User: How does an antibody grip a site where charged and oily side chains sit side by side? The target is the single-stranded DNA-binding protein of a Bacillota bacterium.

Target: MNINNITIAGRLTNDPELTFIGDKGTPKATFKLAVNRIGTDKTDFVPVEVFGNQAENCEKYLVKGQVAGVTGSLRIDSWQKDGNWNSRTYVVASSVQFGNKPNGKQEETRDEEPETVPF

Starting antibody Fv: VH: QVQLVQSGAEVKKPGASVKVSCKASGYTDKWDLIHWVRQAPGQRPEWMGWIYLNYDKDKYSQKFQDRVNLTRDTSASTVFMELINLRFEDTAIYYCIRLDGHEPWGQGTLVTVSS VL: EIVLTQSPLSLPVTLGQPASISCRSSQDIEYSLDNTWLNWFQQRPGQSPRRLIYKVSNRDSGVPDRFSGSGSGTDFTLRISRVEAEDIGVYYCMQSLEGPLTFGQGTRLEIK

Model: It has to cover the oily parts without stranding polar groups away from water. Here the target presents a loop of Gly22, Asp23 and Lys24, strands bearing Phe20, Ile21, Glu49 and Phe51, and a helix with Asn53 and Glu56. Every structure and effect discussed is computed, and none is measured. Numbering runs sequentially along each chain, and antibody residues are marked VH or VL.

User: What happens on changing VH aspartate 100 to threonine, in CDR-H3?

Model: The mutation is predicted to be tolerated, with no gain. The aspartate forms a salt bridge with target Lys24, whereas threonine simply rests against Asp23 and Lys24. That charge pair appears dispensable, and the starting sequence remains the working design.

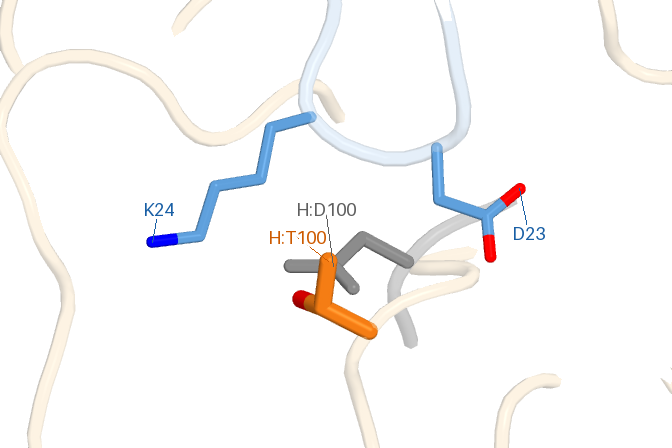
VH aspartate 100 to threonine beside target Asp23 and Lys24, with the old side chain gray, the new one orange and target residues blue. These views use one predicted model apiece and draw its polar contacts as dashes; only those that persist from model to model count as bonds in the text.

User: And VH tyrosine 52 to phenylalanine, in CDR-H2?

Model: Predicted affinity rises sharply. Tyrosine lies against target Phe20 and hydrogen-bonds to the backbone of Gly25. Phenylalanine gives up that bond and packs against both residues. VH Tyr55 also reaches Phe20, while VL Tyr31 and Asn35 leave target Phe119. A plain ring probably fits this spot better, with no hydroxyl to accommodate. This candidate becomes the working design.

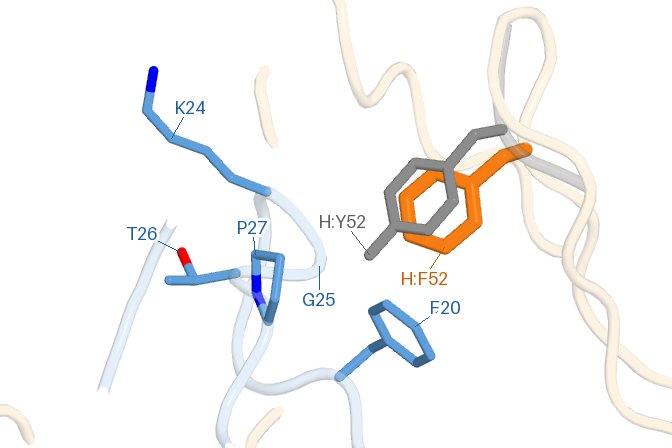
VH tyrosine 52 to phenylalanine, with target Phe20, Gly25 and their neighbors.

User: What about VL tyrosine 31 to phenylalanine, in CDR-L1?

Model: Predicted binding is about the same. The ring still touches target Ile21 and Lys28 and adds Phe51, but the hydrogen bonds to Lys28 and Glu49 go. Those bonds may be worth little, or the extra packing may offset them. The mutation is not kept.

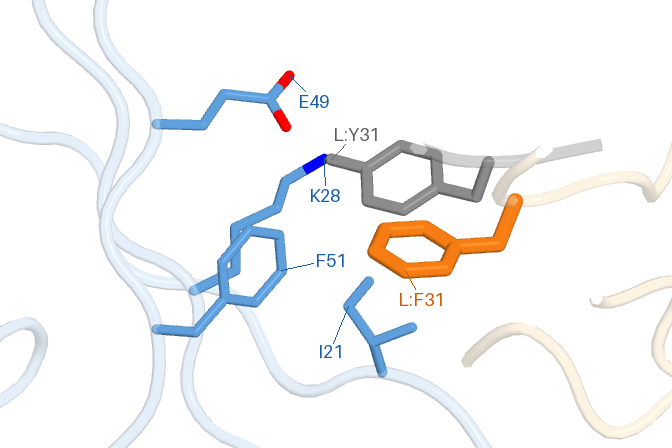
VL tyrosine 31 to phenylalanine among target Ile21, Lys28, Glu49 and Phe51.

User: How does VH tyrosine 55 to leucine fare, in CDR-H2?

Model: It is expected to be neither a stronger nor a weaker binder. Tyrosine spans target Phe20 and Glu56, hydrogen-bonding to the latter, while leucine only leans on Glu56. A few contacts elsewhere also lapse. The ring and its hydroxyl seem optional here, though the working design retains them.

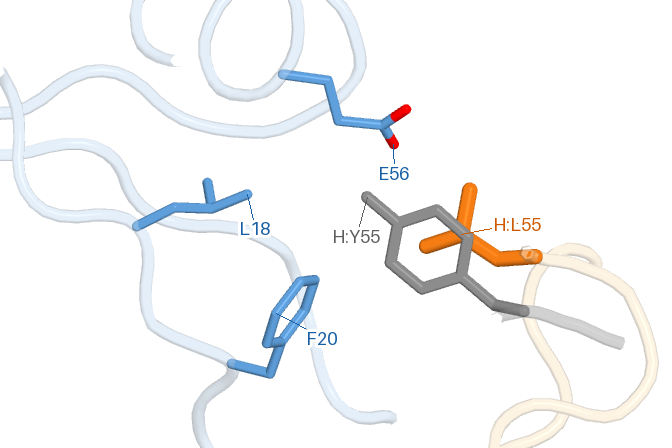
VH tyrosine 55 to leucine near target Leu18, Phe20 and Glu56.

User: What does VH leucine 99 to tryptophan do, in CDR-H3?

Model: It is predicted to be severely damaging. Leucine sits against target Asp23, and with tryptophan the complex has no reliable modelled arrangement, so no new contacts can be described. The large indole may not fit beside the target loop. Leucine stays.

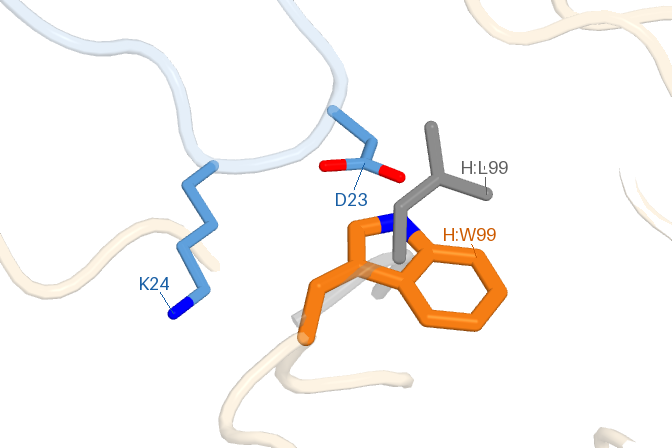
VH leucine 99 to tryptophan by target Asp23 and Lys24.

User: And VH aspartate 29 to glutamate, in CDR-H1?

Model: This candidate is predicted to bind better. Both acids form a salt bridge with target Lys24, so the contacts alone do not explain the gain. Glutamate's extra methylene may let the charges meet more comfortably. VH Glu29 joins Phe52 in the working design.

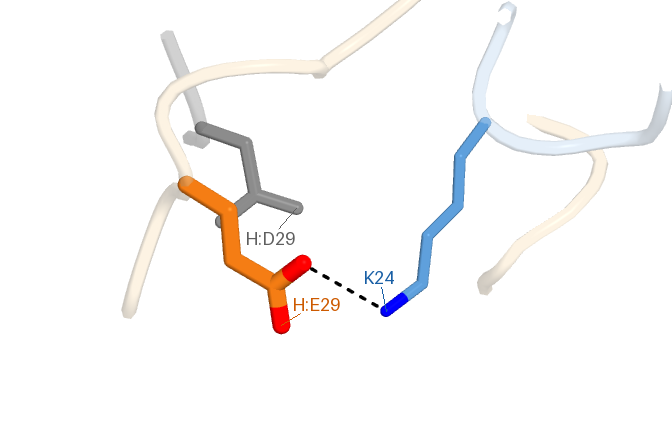
VH aspartate 29 to glutamate with target Lys24.

User: What about VH tryptophan 31 to valine, in the same loop?

Model: Predicted affinity falls. Tryptophan covers target Pro27, Asn53 and Glu56, whereas valine only grazes Lys24. VH Glu29 loses its salt bridge, and VH Lys30 its bonds to Asn53 and Glu56, although VL Asp28 picks up target Trp79. The broad ring plausibly holds CDR-H1 in place against the helix, and the working design keeps it.

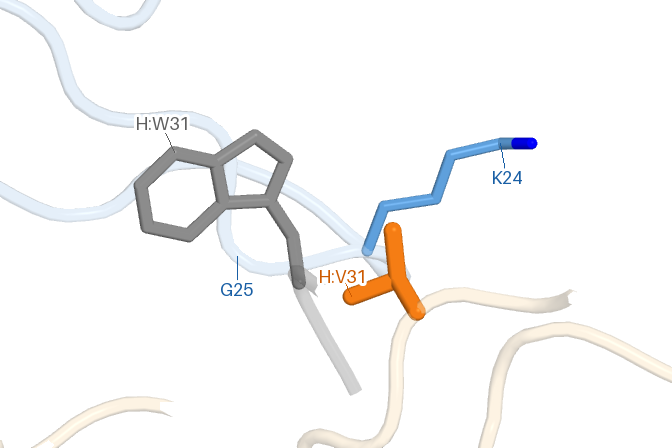
VH tryptophan 31 to valine near target Lys24 and Gly25, with the old binder laid onto the new pose.

User: How about VL tyrosine 31 to aspartate?

Model: The mutation is predicted to be advantageous. Tyrosine touches target Ile21, Lys28 and Phe51 and hydrogen-bonds to Glu49; aspartate retains only Ile21. However, VL Ser32 now meets target Tyr90, and VL Ser96 gains a backbone hydrogen bond with Gly22. Since phenylalanine made no difference, replacing the ring with something small and polar may be what lets the VL loops settle. VL Asp31 is carried forward.

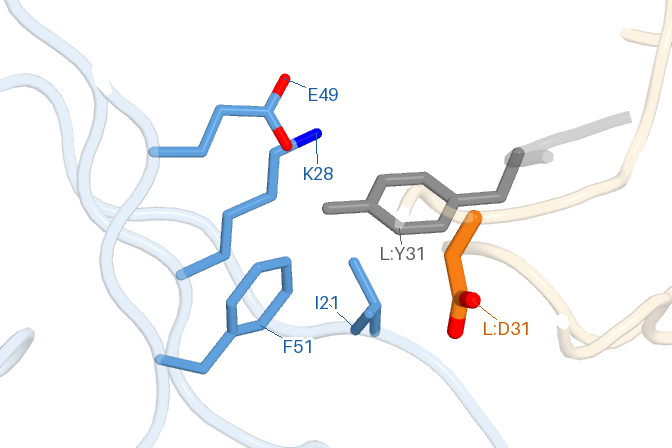
VL tyrosine 31 to aspartate, with target Ile21, Lys28, Glu49 and Phe51.

User: And next door, VL serine 32 to methionine?

Model: A weaker binder is expected. Serine hydrogen-bonds to target Glu49, touches Tyr90 and bonds through its backbone to Arg75. Methionine preserves the backbone bond and spreads over Lys28, Glu49, Phe51 and Val92, but loses the other two interactions. Covering a carboxylate while removing its hydrogen-bond partner probably costs more than the added packing repays. Serine stays.

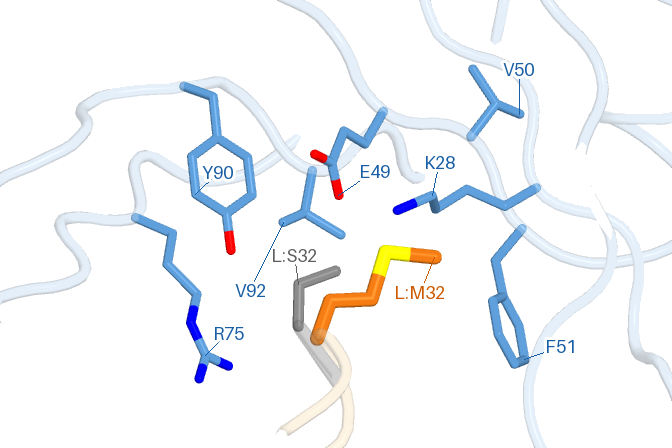
VL serine 32 to methionine amid target residues including Glu49, Phe51, Arg75 and Tyr90.

User: What comes of VH phenylalanine 52 to leucine?

Model: The candidate is predicted to bind worse. Leucine still meets target Phe20 but no longer reaches Gly25. VH Glu29 and Leu33 lose Lys24, and VH Tyr55 loses Phe20. New contacts, from VH Trp31 to Phe20 and VH Lys57 to target Glu59, apparently do not compensate. Taken with the tyrosine result, this suggests the position needs a flat, nonpolar ring, so phenylalanine remains.

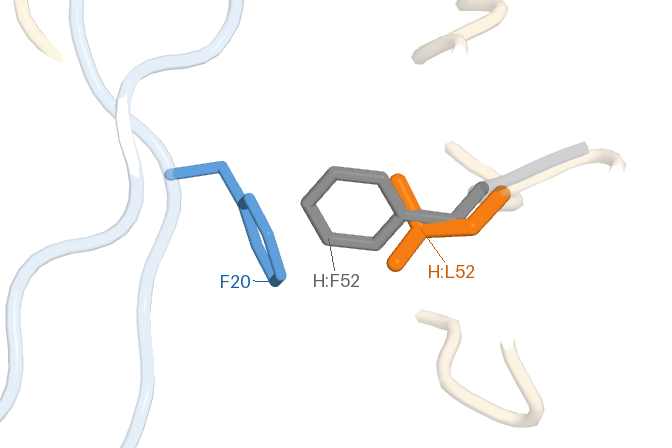
VH phenylalanine 52 to leucine at target Phe20, with the old binder laid onto the new pose.

User: What about VH aspartate 100 to isoleucine?

Model: Predicted affinity holds steady. In the working design the aspartate rests on target Asp23 and Lys24 without a salt bridge, and isoleucine does likewise. As with threonine, charge seems unimportant here. The mutation is set aside.

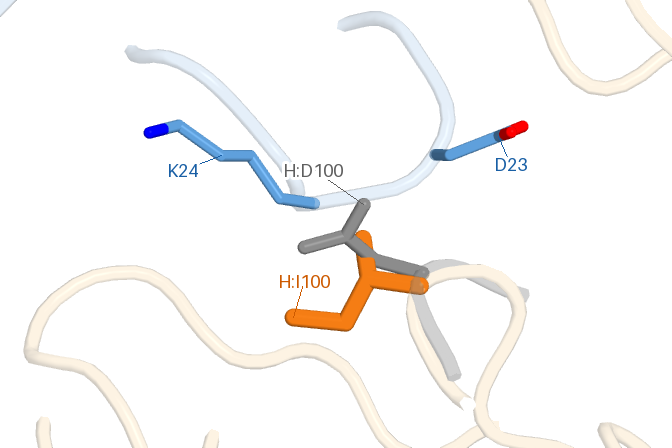
VH aspartate 100 to isoleucine against target Asp23 and Lys24.

User: And VL tryptophan 37 to phenylalanine, in CDR-L1?

Model: It is predicted to be tolerated. Either ring lies against target Gly22 and Asp23, although with phenylalanine the backbone bond from VL Ser96 to Gly22 disappears. The smaller ring seems to cover the loop adequately, but offers no gain, and tryptophan stays.

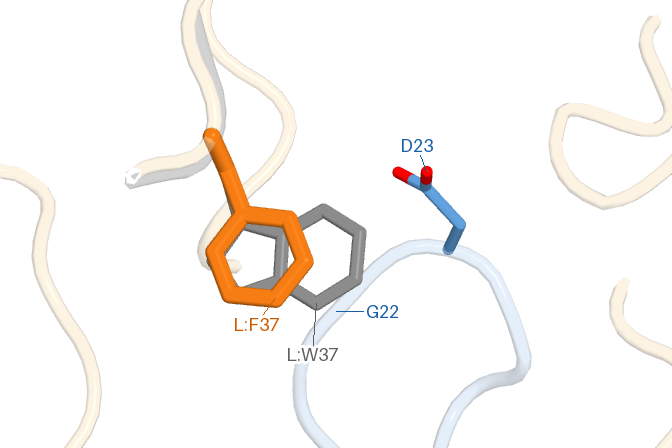
VL tryptophan 37 to phenylalanine beside target Gly22 and Asp23.

User: How does VL leucine 97 to phenylalanine do, in CDR-L3?

Model: There is no clear shift in predicted binding. Both residues hydrogen-bond to target Gly22 backbone to backbone, which probably explains why the side chain matters little. The working design is unchanged.

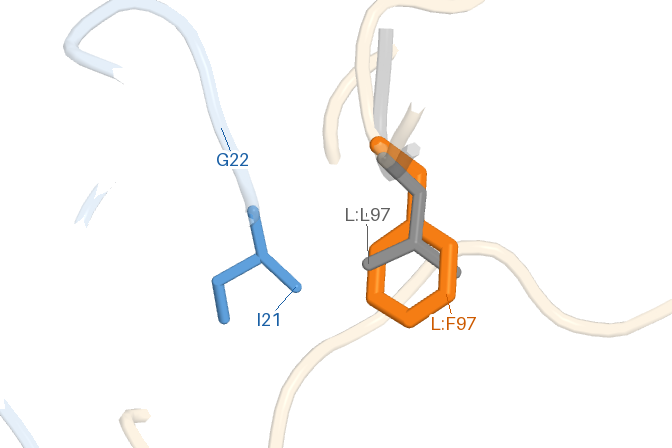
VL leucine 97 to phenylalanine near target Ile21 and Gly22.

User: What about VL leucine 33 to tyrosine, in CDR-L1?

Model: This candidate is expected to bind about as well as the working design. Leucine touches target Phe51, and tyrosine adds Val92 along with Val117, Pro118 and Phe119 at the target's C-terminus. A chain end is often mobile, so contacts there may contribute little. The mutation is not adopted.

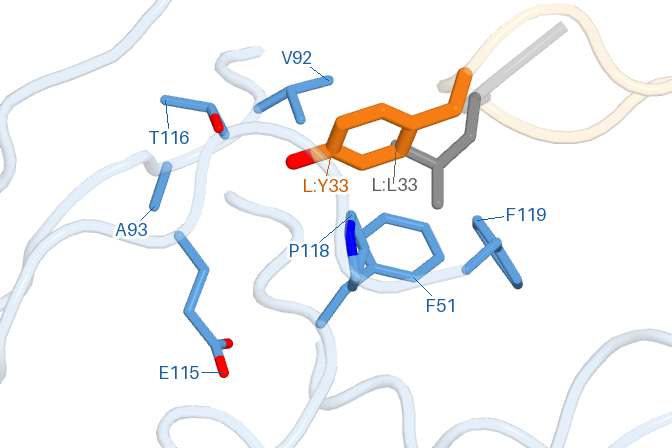
VL leucine 33 to tyrosine, with target Phe51, Val92 and C-terminal residues including Pro118 and Phe119.

User: And VH glutamate 103 to aspartate, in CDR-H3?

Model: The predicted effect is neutral. Neither residue makes a lasting contact with the target, and the charge is conserved, so little would be expected to change. Glutamate stays.

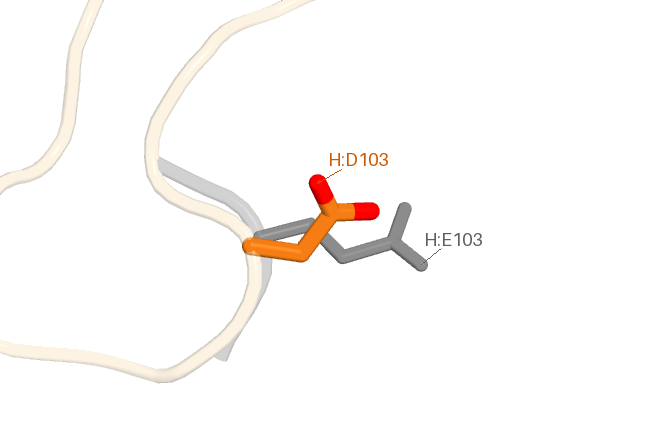
VH glutamate 103 to aspartate, with no target residue close enough to be drawn.

User: What does VH aspartate 100 to glutamate do?

Model: Predicted affinity is essentially unmoved. Aspartate touches target Asp23 and Lys24; glutamate keeps Lys24 and brings its negative charge close to Asp23. Nearby lysine or water may soften that repulsion. The working design keeps aspartate.

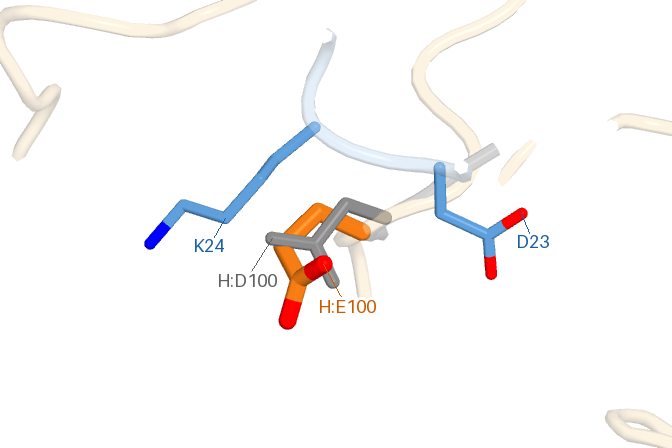
VH aspartate 100 to glutamate next to target Asp23 and Lys24.

User: And VH leucine 99 to glutamine?

Model: It is predicted to bind far worse and is dropped. In place of leucine's contact with target Asp23, there is no trustworthy placement of the antibody at all. Glutamine is near leucine in size, so bulk alone cannot account for both this and the tryptophan result. A compact, nonpolar side chain may be needed to support CDR-H3 against the loop, though that single contact does not establish the cause.

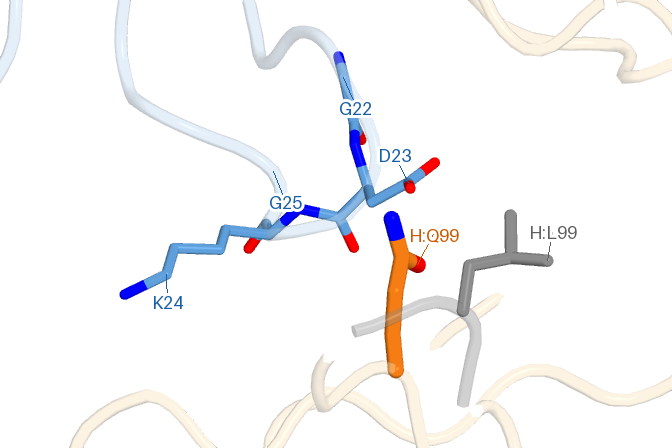
VH leucine 99 to glutamine near target Gly22 through Gly25, with the variant laid onto the earlier design's pose.

User: Which design comes out best overall?

Model: The one combining VH tyrosine 52 to phenylalanine, VH aspartate 29 to glutamate and VL tyrosine 31 to aspartate. It is predicted to bind far better than the start, with a confidently modelled interface.

Final design: VH: QVQLVQSGAEVKKPGASVKVSCKASGYTEKWDLIHWVRQAPGQRPEWMGWIFLNYDKDKYSQKFQDRVNLTRDTSASTVFMELINLRFEDTAIYYCIRLDGHEPWGQGTLVTVSS VL: EIVLTQSPLSLPVTLGQPASISCRSSQDIEDSLDNTWLNWFQQRPGQSPRRLIYKVSNRDSGVPDRFSGSGSGTDFTLRISRVEAEDIGVYYCMQSLEGPLTFGQGTRLEIK

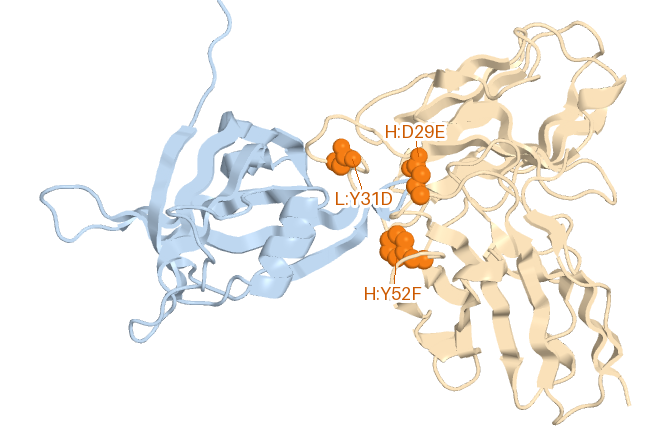
The whole final complex, with the target pale blue, the binder pale orange and side chains that differ from the start as orange spheres.

User: So what does this target want from a binder?

Model: The predictions favor a close grip on the target's stretch from Phe20 to Pro27. That means a ring without a hydroxyl at VH 52 over Phe20 and Gly25, leucine at VH 99 against Asp23, and glutamate at VH 29 to pair with Lys24. A broad tryptophan at VH 31 bridges Pro27 and the helix. On the VL side, they favor aspartate over a ring at 31, and a small hydrogen-bonding serine at 32 facing target Glu49. VL 96 and 97 hold target Gly22 through their backbones.

VH 100 accepts varied chemistry, and VH 55 and 103 and VL 33, 37 and 97 each tolerate the substitution tried, without predicted gain. The predictions argue against tryptophan or glutamine at VH 99, small aliphatic replacements for the rings at VH 31 and 52, and trading the hydrogen bond at VL 32 for oily bulk.